How does a small protein hold on to a surface where charged side chains, exposed backbone and oily patches lie side by side? Every polar group it buries gives up water and needs a new partner. That is our problem on the glutamine amidotransferase domain of GMP synthase (GuaA) from Nitrososphaerota.

Here is the target: MLLLVDNGSVFTKDIANTLSESDVIFEKRSFDEINPDEISNFDSYILSGRRHNDSKMNAKNSKIVLHAVSEKKKLLGICYGAEILALALGGTIRKSSTIRGEQEITSNENSLCIGKDIVFESHSYEISKLGNSLNCIAESGNCKNEIIKHKELSIYGTQFHPEMTKDGQVMIKKFAKL

And here is our starting minibinder, 76 residues long: GKVDFDEVTDSESFRELLKENYKEILANLEEYLKKFIKKFGFFDLDELKKNIEELDEEEFIDQFSFLYGQPDDEEQ

Predicted structure:
Amino acid sequence: MLLLVDNGSVFTKDIANTLSESDVIFEKRSFDEINPDEISNFDSYILSGRRHNDSKMNAKNSKIVLHAVSEKKKLLGICYGAEILALALGGTIRKSSTIRGEQEITSNENSLCIGKDIVFESHSYEISKLGNSLNCIAESGNCKNEIIKHKELSIYGTQFHPEMTKDGQVMIKKFAKL
Amino acid sequence: GKVDFDEVTDSESFRELLKENYKEILANLEEYLKKFIKKFGFFDLDELKKNIEELDEEEFIDQFSFLYGQPDDEEQ
Repeated sequence: MLLLVDNGSVFTKDIANTLSESDVIFEKRSFDEINPDEISNFDSYILSGRRHNDSKMNAKNSKIVLHAVSEKKKLLGICYGAEILALALGGTIRKSSTIRGEQEITSNENSLCIGKDIVFESHSYEISKLGNSLNCIAESGNCKNEIIKHKELSIYGTQFHPEMTKDGQVMIKKFAKL
Repeated sequence: GKVDFDEVTDSESFRELLKENYKEILANLEEYLKKFIKKFGFFDLDELKKNIEELDEEEFIDQFSFLYGQPDDEEQ
């Protein structure tokens, strides 16, 4: 069972619609509806973006990341979710220029994509330094760490919102079928 | 500590308060982290302390603003 963690993004519906189009069985829950003891009931996780900051949200998403790593479960962090993934695994975040709109990214061959894709950006913070367990596997002219991946596990983070473009939606579908 | 973040209403003011008090926060790091964890619900005091000791001032301000700053009302 895949858990879609709703962190209050205006785009969470588009994640859910993409999963439904692929006949993926999932539950969508707000971060504050997830009891800590329920996290282990799921086999995989998608962490949505955010619209508002909430420290309880940050703590919950960090626990889900650490659980997925510890139990070797697949996880996809989207924008805010990727930033929490990076922080939880020893990376850093920096404040950047606000970026909003479509952007071309270039990626190394990986399970989600290869080459050039059009994605949607909406962020004013970005992943900067990575901890030892994560690699950068995609970049753009505006952002160094467009996709991060755990060296050993099926754990990914995207600085962009894949749910908002055709190419990005393919990445979500491929992640869900890993 | 001596610095009170409860009266801050926006993310830029939060960042300015961090900048103005960076040395005080570092000198009393454990006290301020306990206040942030208690107020905002973060549980990993030892992990935060370790990560902060490796950050420069700009990185510190960005991390704390991302985690504890006021809502930006912008999609991230």

Every structure and every effect on binding here is computed, not measured. Mutations are always in the binder, and each mutant is built from and compared with the best design so far, the template.

## Mutant 1

We begin with Phe40Met+Glu74Asp. Phe40, in helix 2, rests on the target's Ser55, and Glu74, in the tail, pairs with its Arg100. This form is predicted to grip about as tightly, so the template stays. Met40 moves to target Asn58 and Ala59, and Asp74 to target Arg50, apparently an even trade.

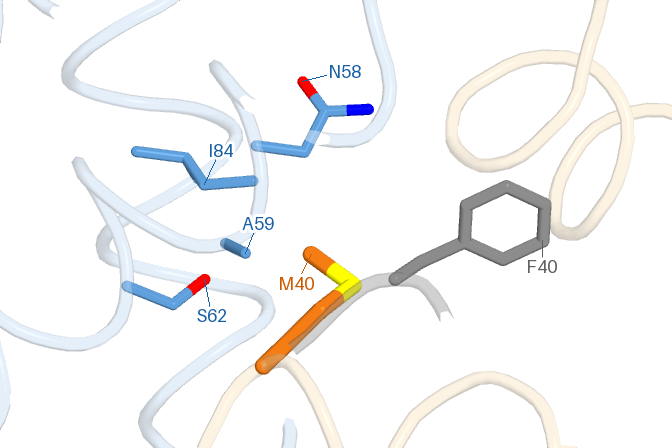
Phe40Met near target Asn58, Ala59 and Ser62, with the old binder overlaid on the new pose, the old side chain gray, the new orange and target residues blue. Each close-up shows one of several predicted models, with close polar atoms joined by dashes; the text goes by what most predictions agree on, which may be fewer bonds.

## Mutant 2

Next is Gln63Met+Gln76Arg. Gln63, in helix 4, touches target Thr92 and Ile93, while the terminal Gln76 sits among target Arg50, Cys79, Tyr80 and Glu83. This sequence is predicted to bind more tightly and becomes the template. Met63 adds target Leu87, and Arg76 forms a salt bridge with Glu83. Either could explain the gain.

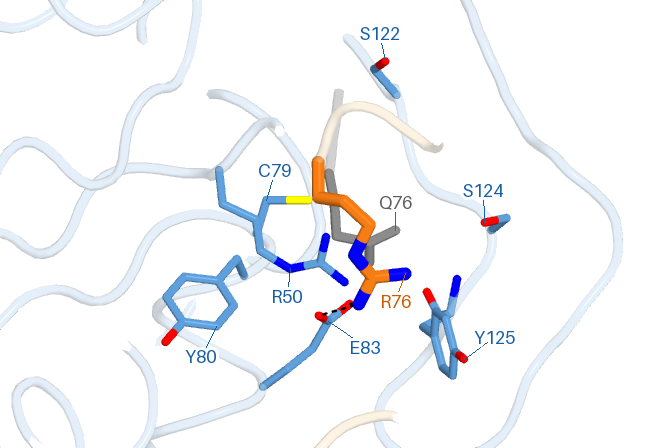
Gln76Arg with target Arg50, Cys79, Glu83 and Tyr125.

## Mutant 3

Glu47Asp+Arg76Met replaces that arginine and shortens a helix 3 residue lying against target Gly131 and Asn132. For this pair, predicted binding is roughly steady, and we keep the template. Asp47 retains those contacts. Met76 loses the salt bridge but packs against target Arg50, His123 and Ser124, which may compensate.

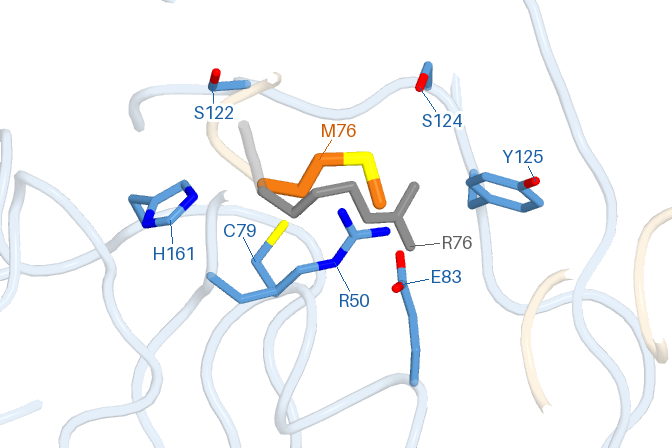
Arg76Met with target Arg50, Glu83 and Ser124.

## Mutant 4

In Glu47Asn+Gly69Asp, Glu47 starts out hydrogen-bonded to target Asn132, and the loop's Gly69 grazes target Asn53 and Asp54. Predicted binding strength seems far lower than the template's. Asn47 lets go of Asn132, packing only against target Gly90, and Asp69 gains little. Losing glycine's flexibility may also hurt.

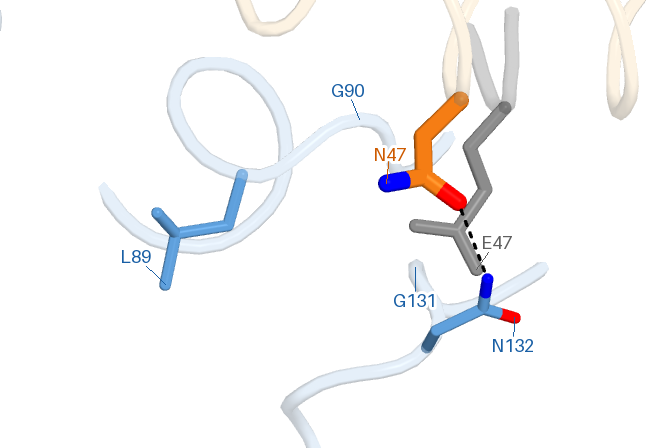
Glu47Asn with target Gly90, Gly131 and Asn132.

## Mutant 5

Now take Tyr68Ile+Asp72Glu. Tyr68, in helix 4, brushes target Ser55, and the tail's Asp72 skims target Arg50, Asn53 and Tyr125. This form is predicted to grip far less tightly. Neither replacement finds a lasting partner, but such faint contacts hardly explain so large a loss.

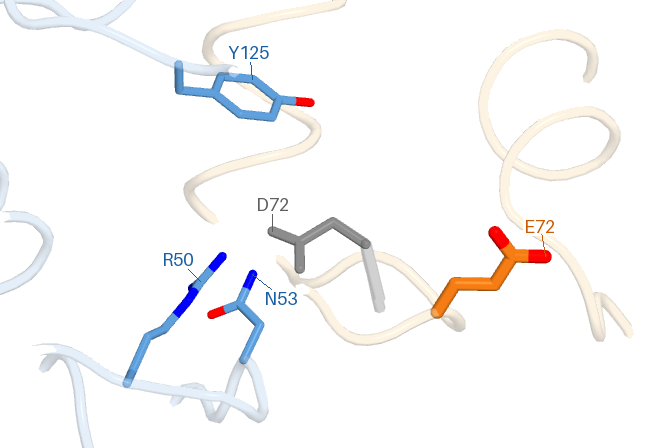
Asp72Glu with target Arg50, Asn53 and Tyr125.

## Mutant 6

Consider Phe42Leu+Phe66Tyr+Glu75Ile. The loop's Phe42 touches target Leu87 and Ala88. Phe66, in helix 4, nestles among target Tyr80, Leu87, Ile93 and Tyr125, and Glu75 contacts target Val10 and Arg51. This sequence is predicted to bind more tightly, and all three mutations go forward.

Tyr66 keeps the ring's packing and adds a hydrogen bond to target Glu83. Ile75 finds target Phe11, and Leu42 retains Leu87. A well-placed hydroxyl and a new nonpolar contact could both contribute.

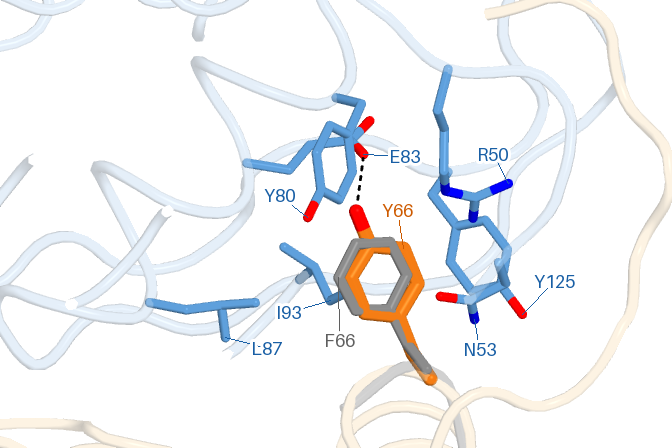
Phe66Tyr with target Tyr80, Glu83, Leu87, Ile93 and Tyr125.

## Mutant 7

Glu47Asp+Tyr66Pro changes that tyrosine and the acid beside target Asn132. Here, computed binding is far lower, and the binder cannot be placed reliably. Since Glu47Asp is tolerated in mutant 3, suspicion falls on proline, which removes the aromatic ring and tends to break helices.

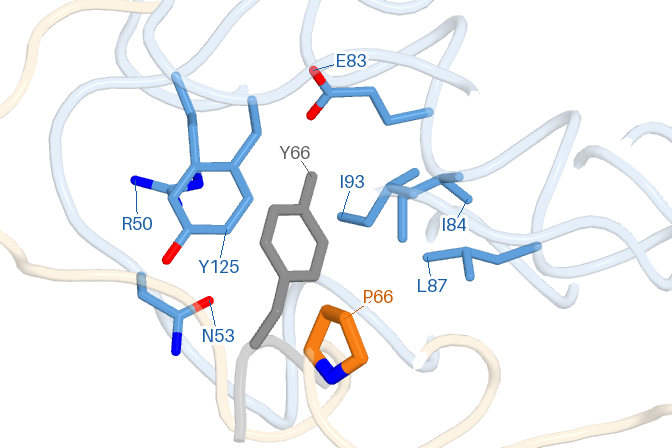
Tyr66Pro with target Glu83, Leu87, Ile93 and Tyr125.

## Mutant 8

Leu42Phe+Met63Tyr+Tyr66Phe alters three residues that all touch target Leu87. Modelled binding strength seems far below the template's. The binder shifts, Phe42 moves to target Asn58, Ala59 and Ser62, Tyr63 loses target Thr92, and the hydrogen bond from position 66 to target Glu83 disappears. Both phenylalanines served in earlier templates, so the bulk of Tyr63 may share the blame.

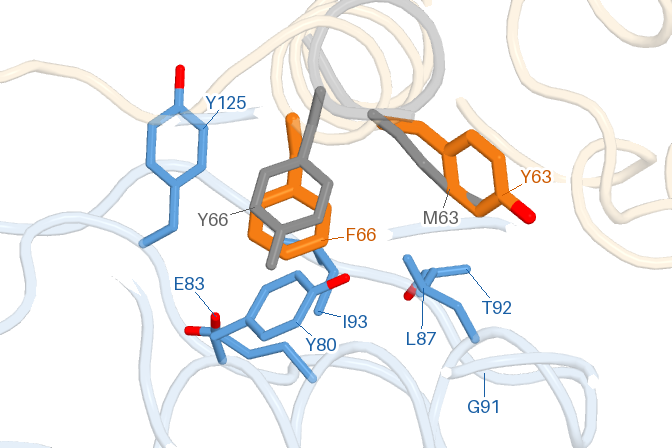
Tyr66Phe and Met63Tyr with target Glu83, Leu87 and Thr92.

## Mutant 9

With Asp62Asn+Asp72Ser, we replace a helix 4 acid resting on target Lys95 and a tail acid now salt-bridged to target Arg50. This form is expected to grip far less tightly. Asn62 keeps its contact, while Ser72 hydrogen-bonds to Arg50 and touches target Tyr125. Removing negative charge beside basic residues is a plausible cause.

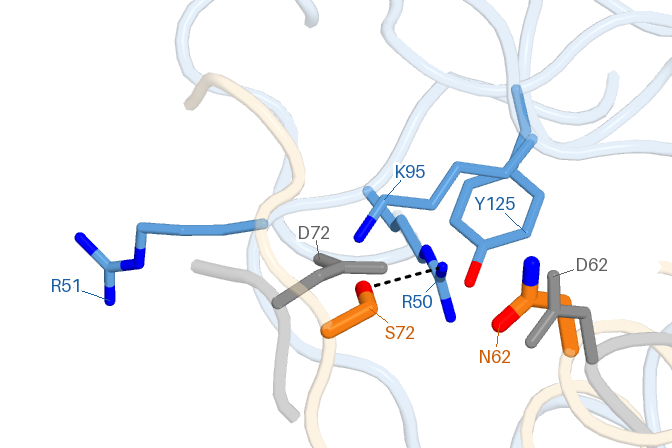
Asp72Ser and Asp62Asn with target Arg50, Lys95 and Tyr125.

## Mutant 10

Leu55Ser+Asp72Thr changes the same tail acid, plus a loop leucine lying on target Thr92 and Lys129. This sequence is predicted to bind more loosely. Ser55 scarcely reaches either, and Thr72 offers target Arg50 a hydrogen bond in place of the salt bridge. Both changes may cost something.

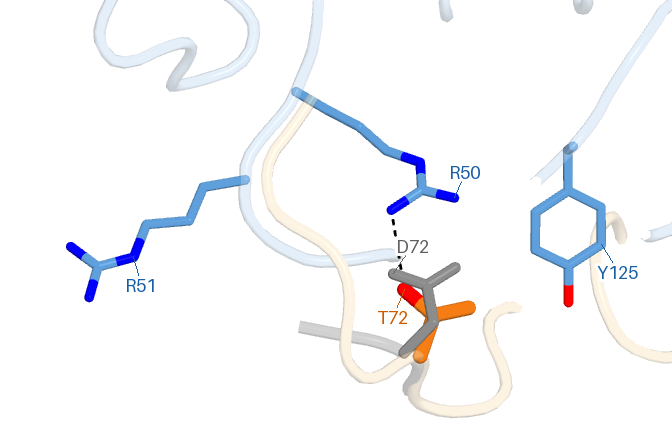
Asp72Thr with target Arg50, Arg51 and Tyr125.

## Mutant 11

Next comes Phe40Met+Glu54Met+Ile75Arg. Phe40 now grazes target Ala59 and Ser62, Glu54 in helix 3 touches target Lys129, and Ile75 leans on target Phe11. For this trio, predicted binding is far lower. Met40's backbone bonds to Ser62 and Met54 stays on Lys129, but Arg75 leaves Phe11. An added positive charge probably suits this arginine-rich part of the target poorly.

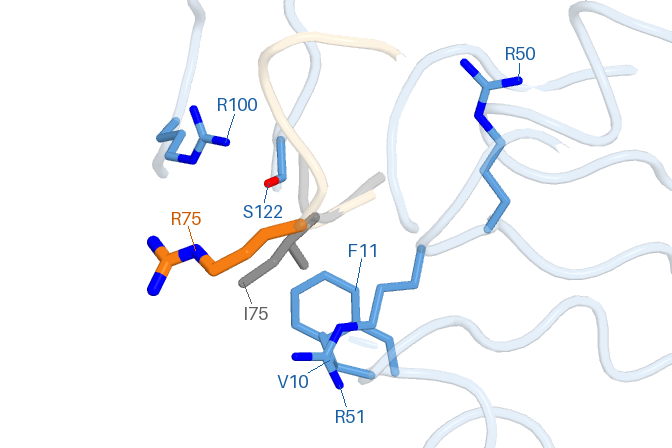
Ile75Arg with target Phe11, Arg50, Arg51 and Arg100.

## Mutant 12

Glu59Gln+Tyr68Trp+Gly69Leu involves residues in and just after helix 4, lightly touching target Arg94, Ser55 and their surroundings. Computed binding strength seems lower than the template's. No replacement holds a steady contact, and the binder's Phe43, Asn51 and Glu54 lose partners, so the effect may be indirect.

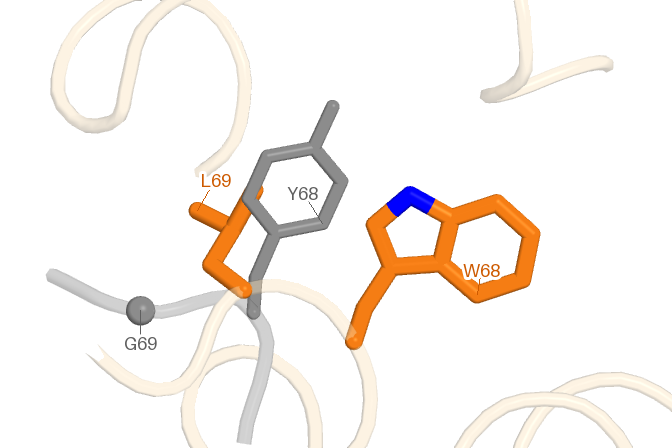
Gly69Leu and Tyr68Trp, with the old binder overlaid on the new pose and no target residue near enough to draw.

## Mutant 13

In Glu47Asp+Arg76Ile, the old glutamate bonds to target Asn132, and the old arginine pairs with target Glu83 while sitting near target Arg50. This form is predicted to grip more tightly and becomes the template.

Asp47 stays on Asn132, and Ile76 packs against target Arg50, Cys79, Tyr80 and His123. Nonpolar packing without charge repulsion may outweigh the salt bridge. Methionine brings no gain in mutant 3, though, so shape or the changed template probably matters too.

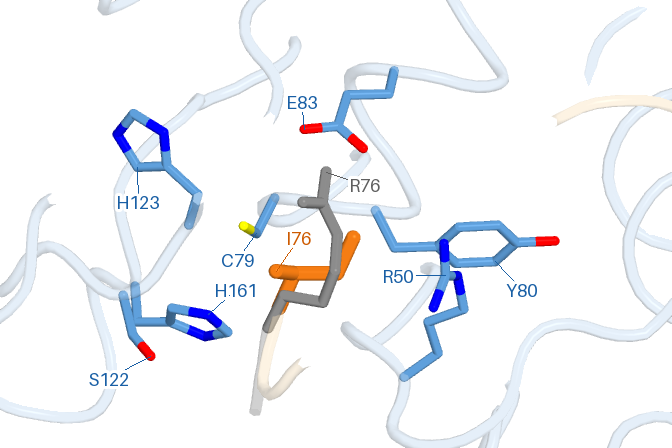
Arg76Ile with target Arg50, Cys79, Tyr80 and His123.

## Mutant 14

Glu74Asp+Ile75Glu+Ile76Arg rewrites the tail's end, where Glu74 bonds to target Arg51 and Ser124, Ile75 touches target Phe11 and Arg51, and Ile76 occupies the pocket we just met. For this sequence, predicted binding is looser. Asp74 and Arg76 form salt bridges with target Arg100 and Glu83, respectively, but the packing against Phe11, Cys79 and Tyr80 on the target goes. That packing appears to be worth more.

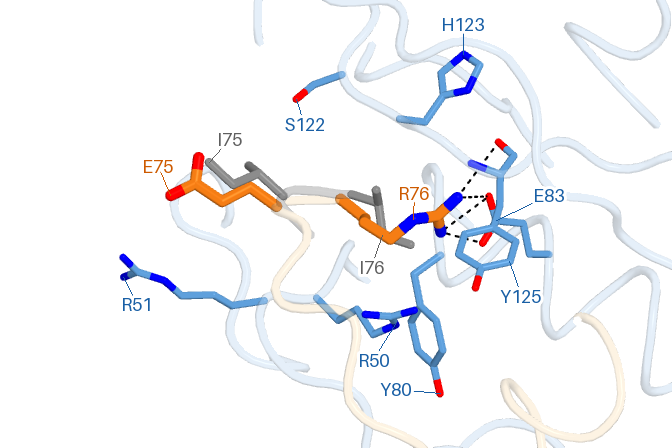
Ile76Arg and Ile75Glu with target Arg50, Arg51, Tyr80 and Glu83.

## Mutant 15

Now consider Phe40Met+Asp47Arg. Phe40 brushes target Ala59 and Ser62, and Asp47 bonds to the backbone of target Asn132. For this pair, modelled binding is far lower. Met40 reaches target Asn58, while Arg47 still contacts Asn132 but loses the backbone bond. Phe40Met is tolerated in mutant 1, making the charge reversal the likelier cause, though it isn't isolated.

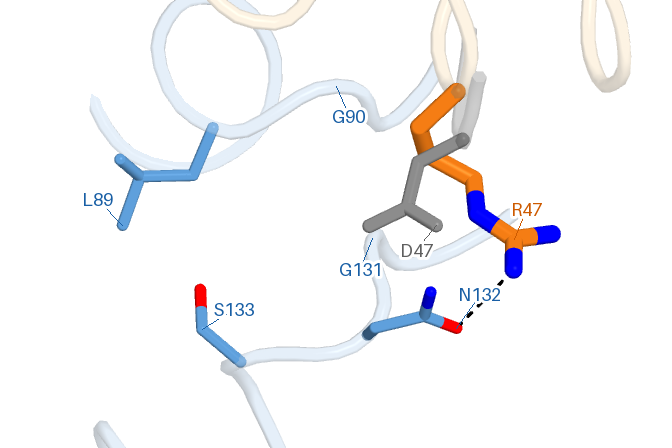
Asp47Arg with target Gly90, Gly131 and Asn132.

## Mutant 16

Tyr66Phe+Leu67Pro changes neighbours in helix 4 that both touch target Leu87 and bond through their backbones to target Asn58. Predicted binding strength seems far lower than the template's. No dependable arrangement emerges, so we cannot read contacts, but proline may again disrupt the helix.

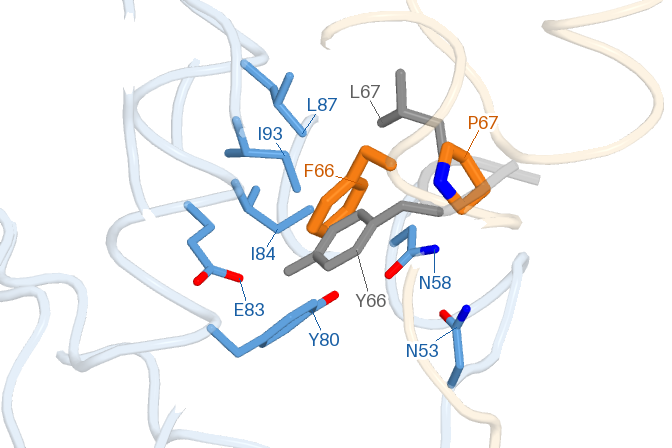
Tyr66Phe and Leu67Pro with target Asn58, Glu83 and Leu87.

## Mutant 17

In Phe43Glu+Leu55Phe+Asp72Ser, the loop's Phe43 starts on target Leu66 and Ala88, Leu55 on target Thr92 and Lys129, and Asp72 on target Arg50 and Tyr125. This form is predicted to grip less tightly. The binder shifts, Glu43 and Ser72 have no stable partners, and Phe55 keeps only Thr92. Losing separate footholds together may explain the slip.

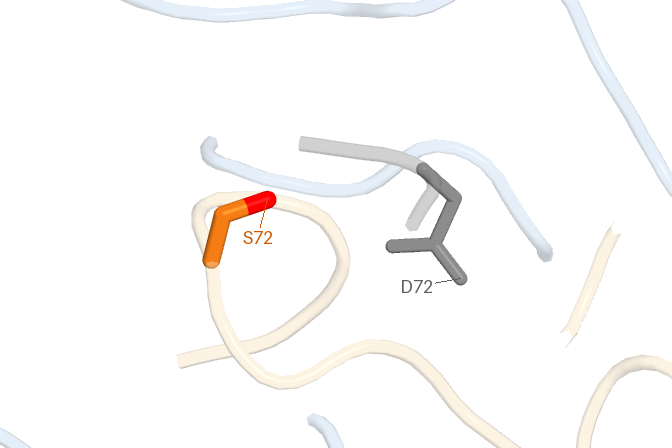
Asp72Ser, with the old binder overlaid on the new pose and no target residue near enough to draw.

## What the predictions favor

The best design is mutant 13, predicted to bind far better than the start, with a confidently modelled interface. It carries Phe42Leu+Glu47Asp+Gln63Met+Phe66Tyr+Glu75Ile+Gln76Ile.

Here is its sequence: GKVDFDEVTDSESFRELLKENYKEILANLEEYLKKFIKKFGLFDLDDLKKNIEELDEEEFIDMFSYLYGQPDDEII

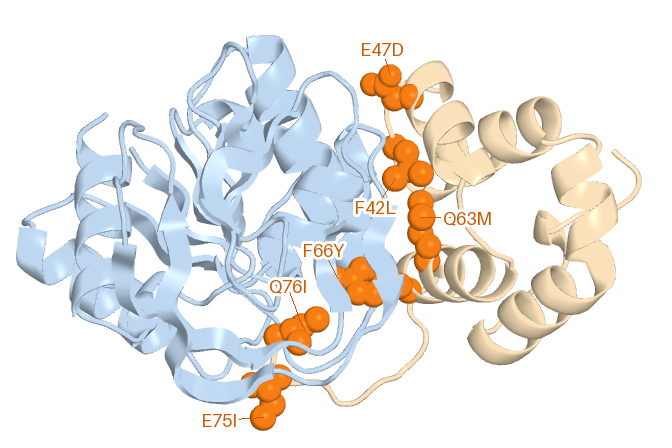
The final complex, with the target pale blue, the binder pale orange and side chains that differ from the start as orange spheres.

So what does this target want? Because mutations come in groups, the preferences are inferences. The predictions favor an intact helix 4, with nonpolar Met63 and Leu67 against target Leu87, and Tyr66 packing its ring while bonding to target Glu83. In the tail, they favor Asp72 opposite target Arg50, then branched nonpolar side chains at 75 and 76, against target Phe11 and the pocket around target Cys79. Elsewhere, they favor an acid at 47 beside target Asn132, and hydrophobic residues at 43 and 55.

They argue against proline in helix 4, arginine at 47 or 75, and replacing Asp72. They also favor keeping the binder's Tyr68 and Gly69, even though those hardly touch the target.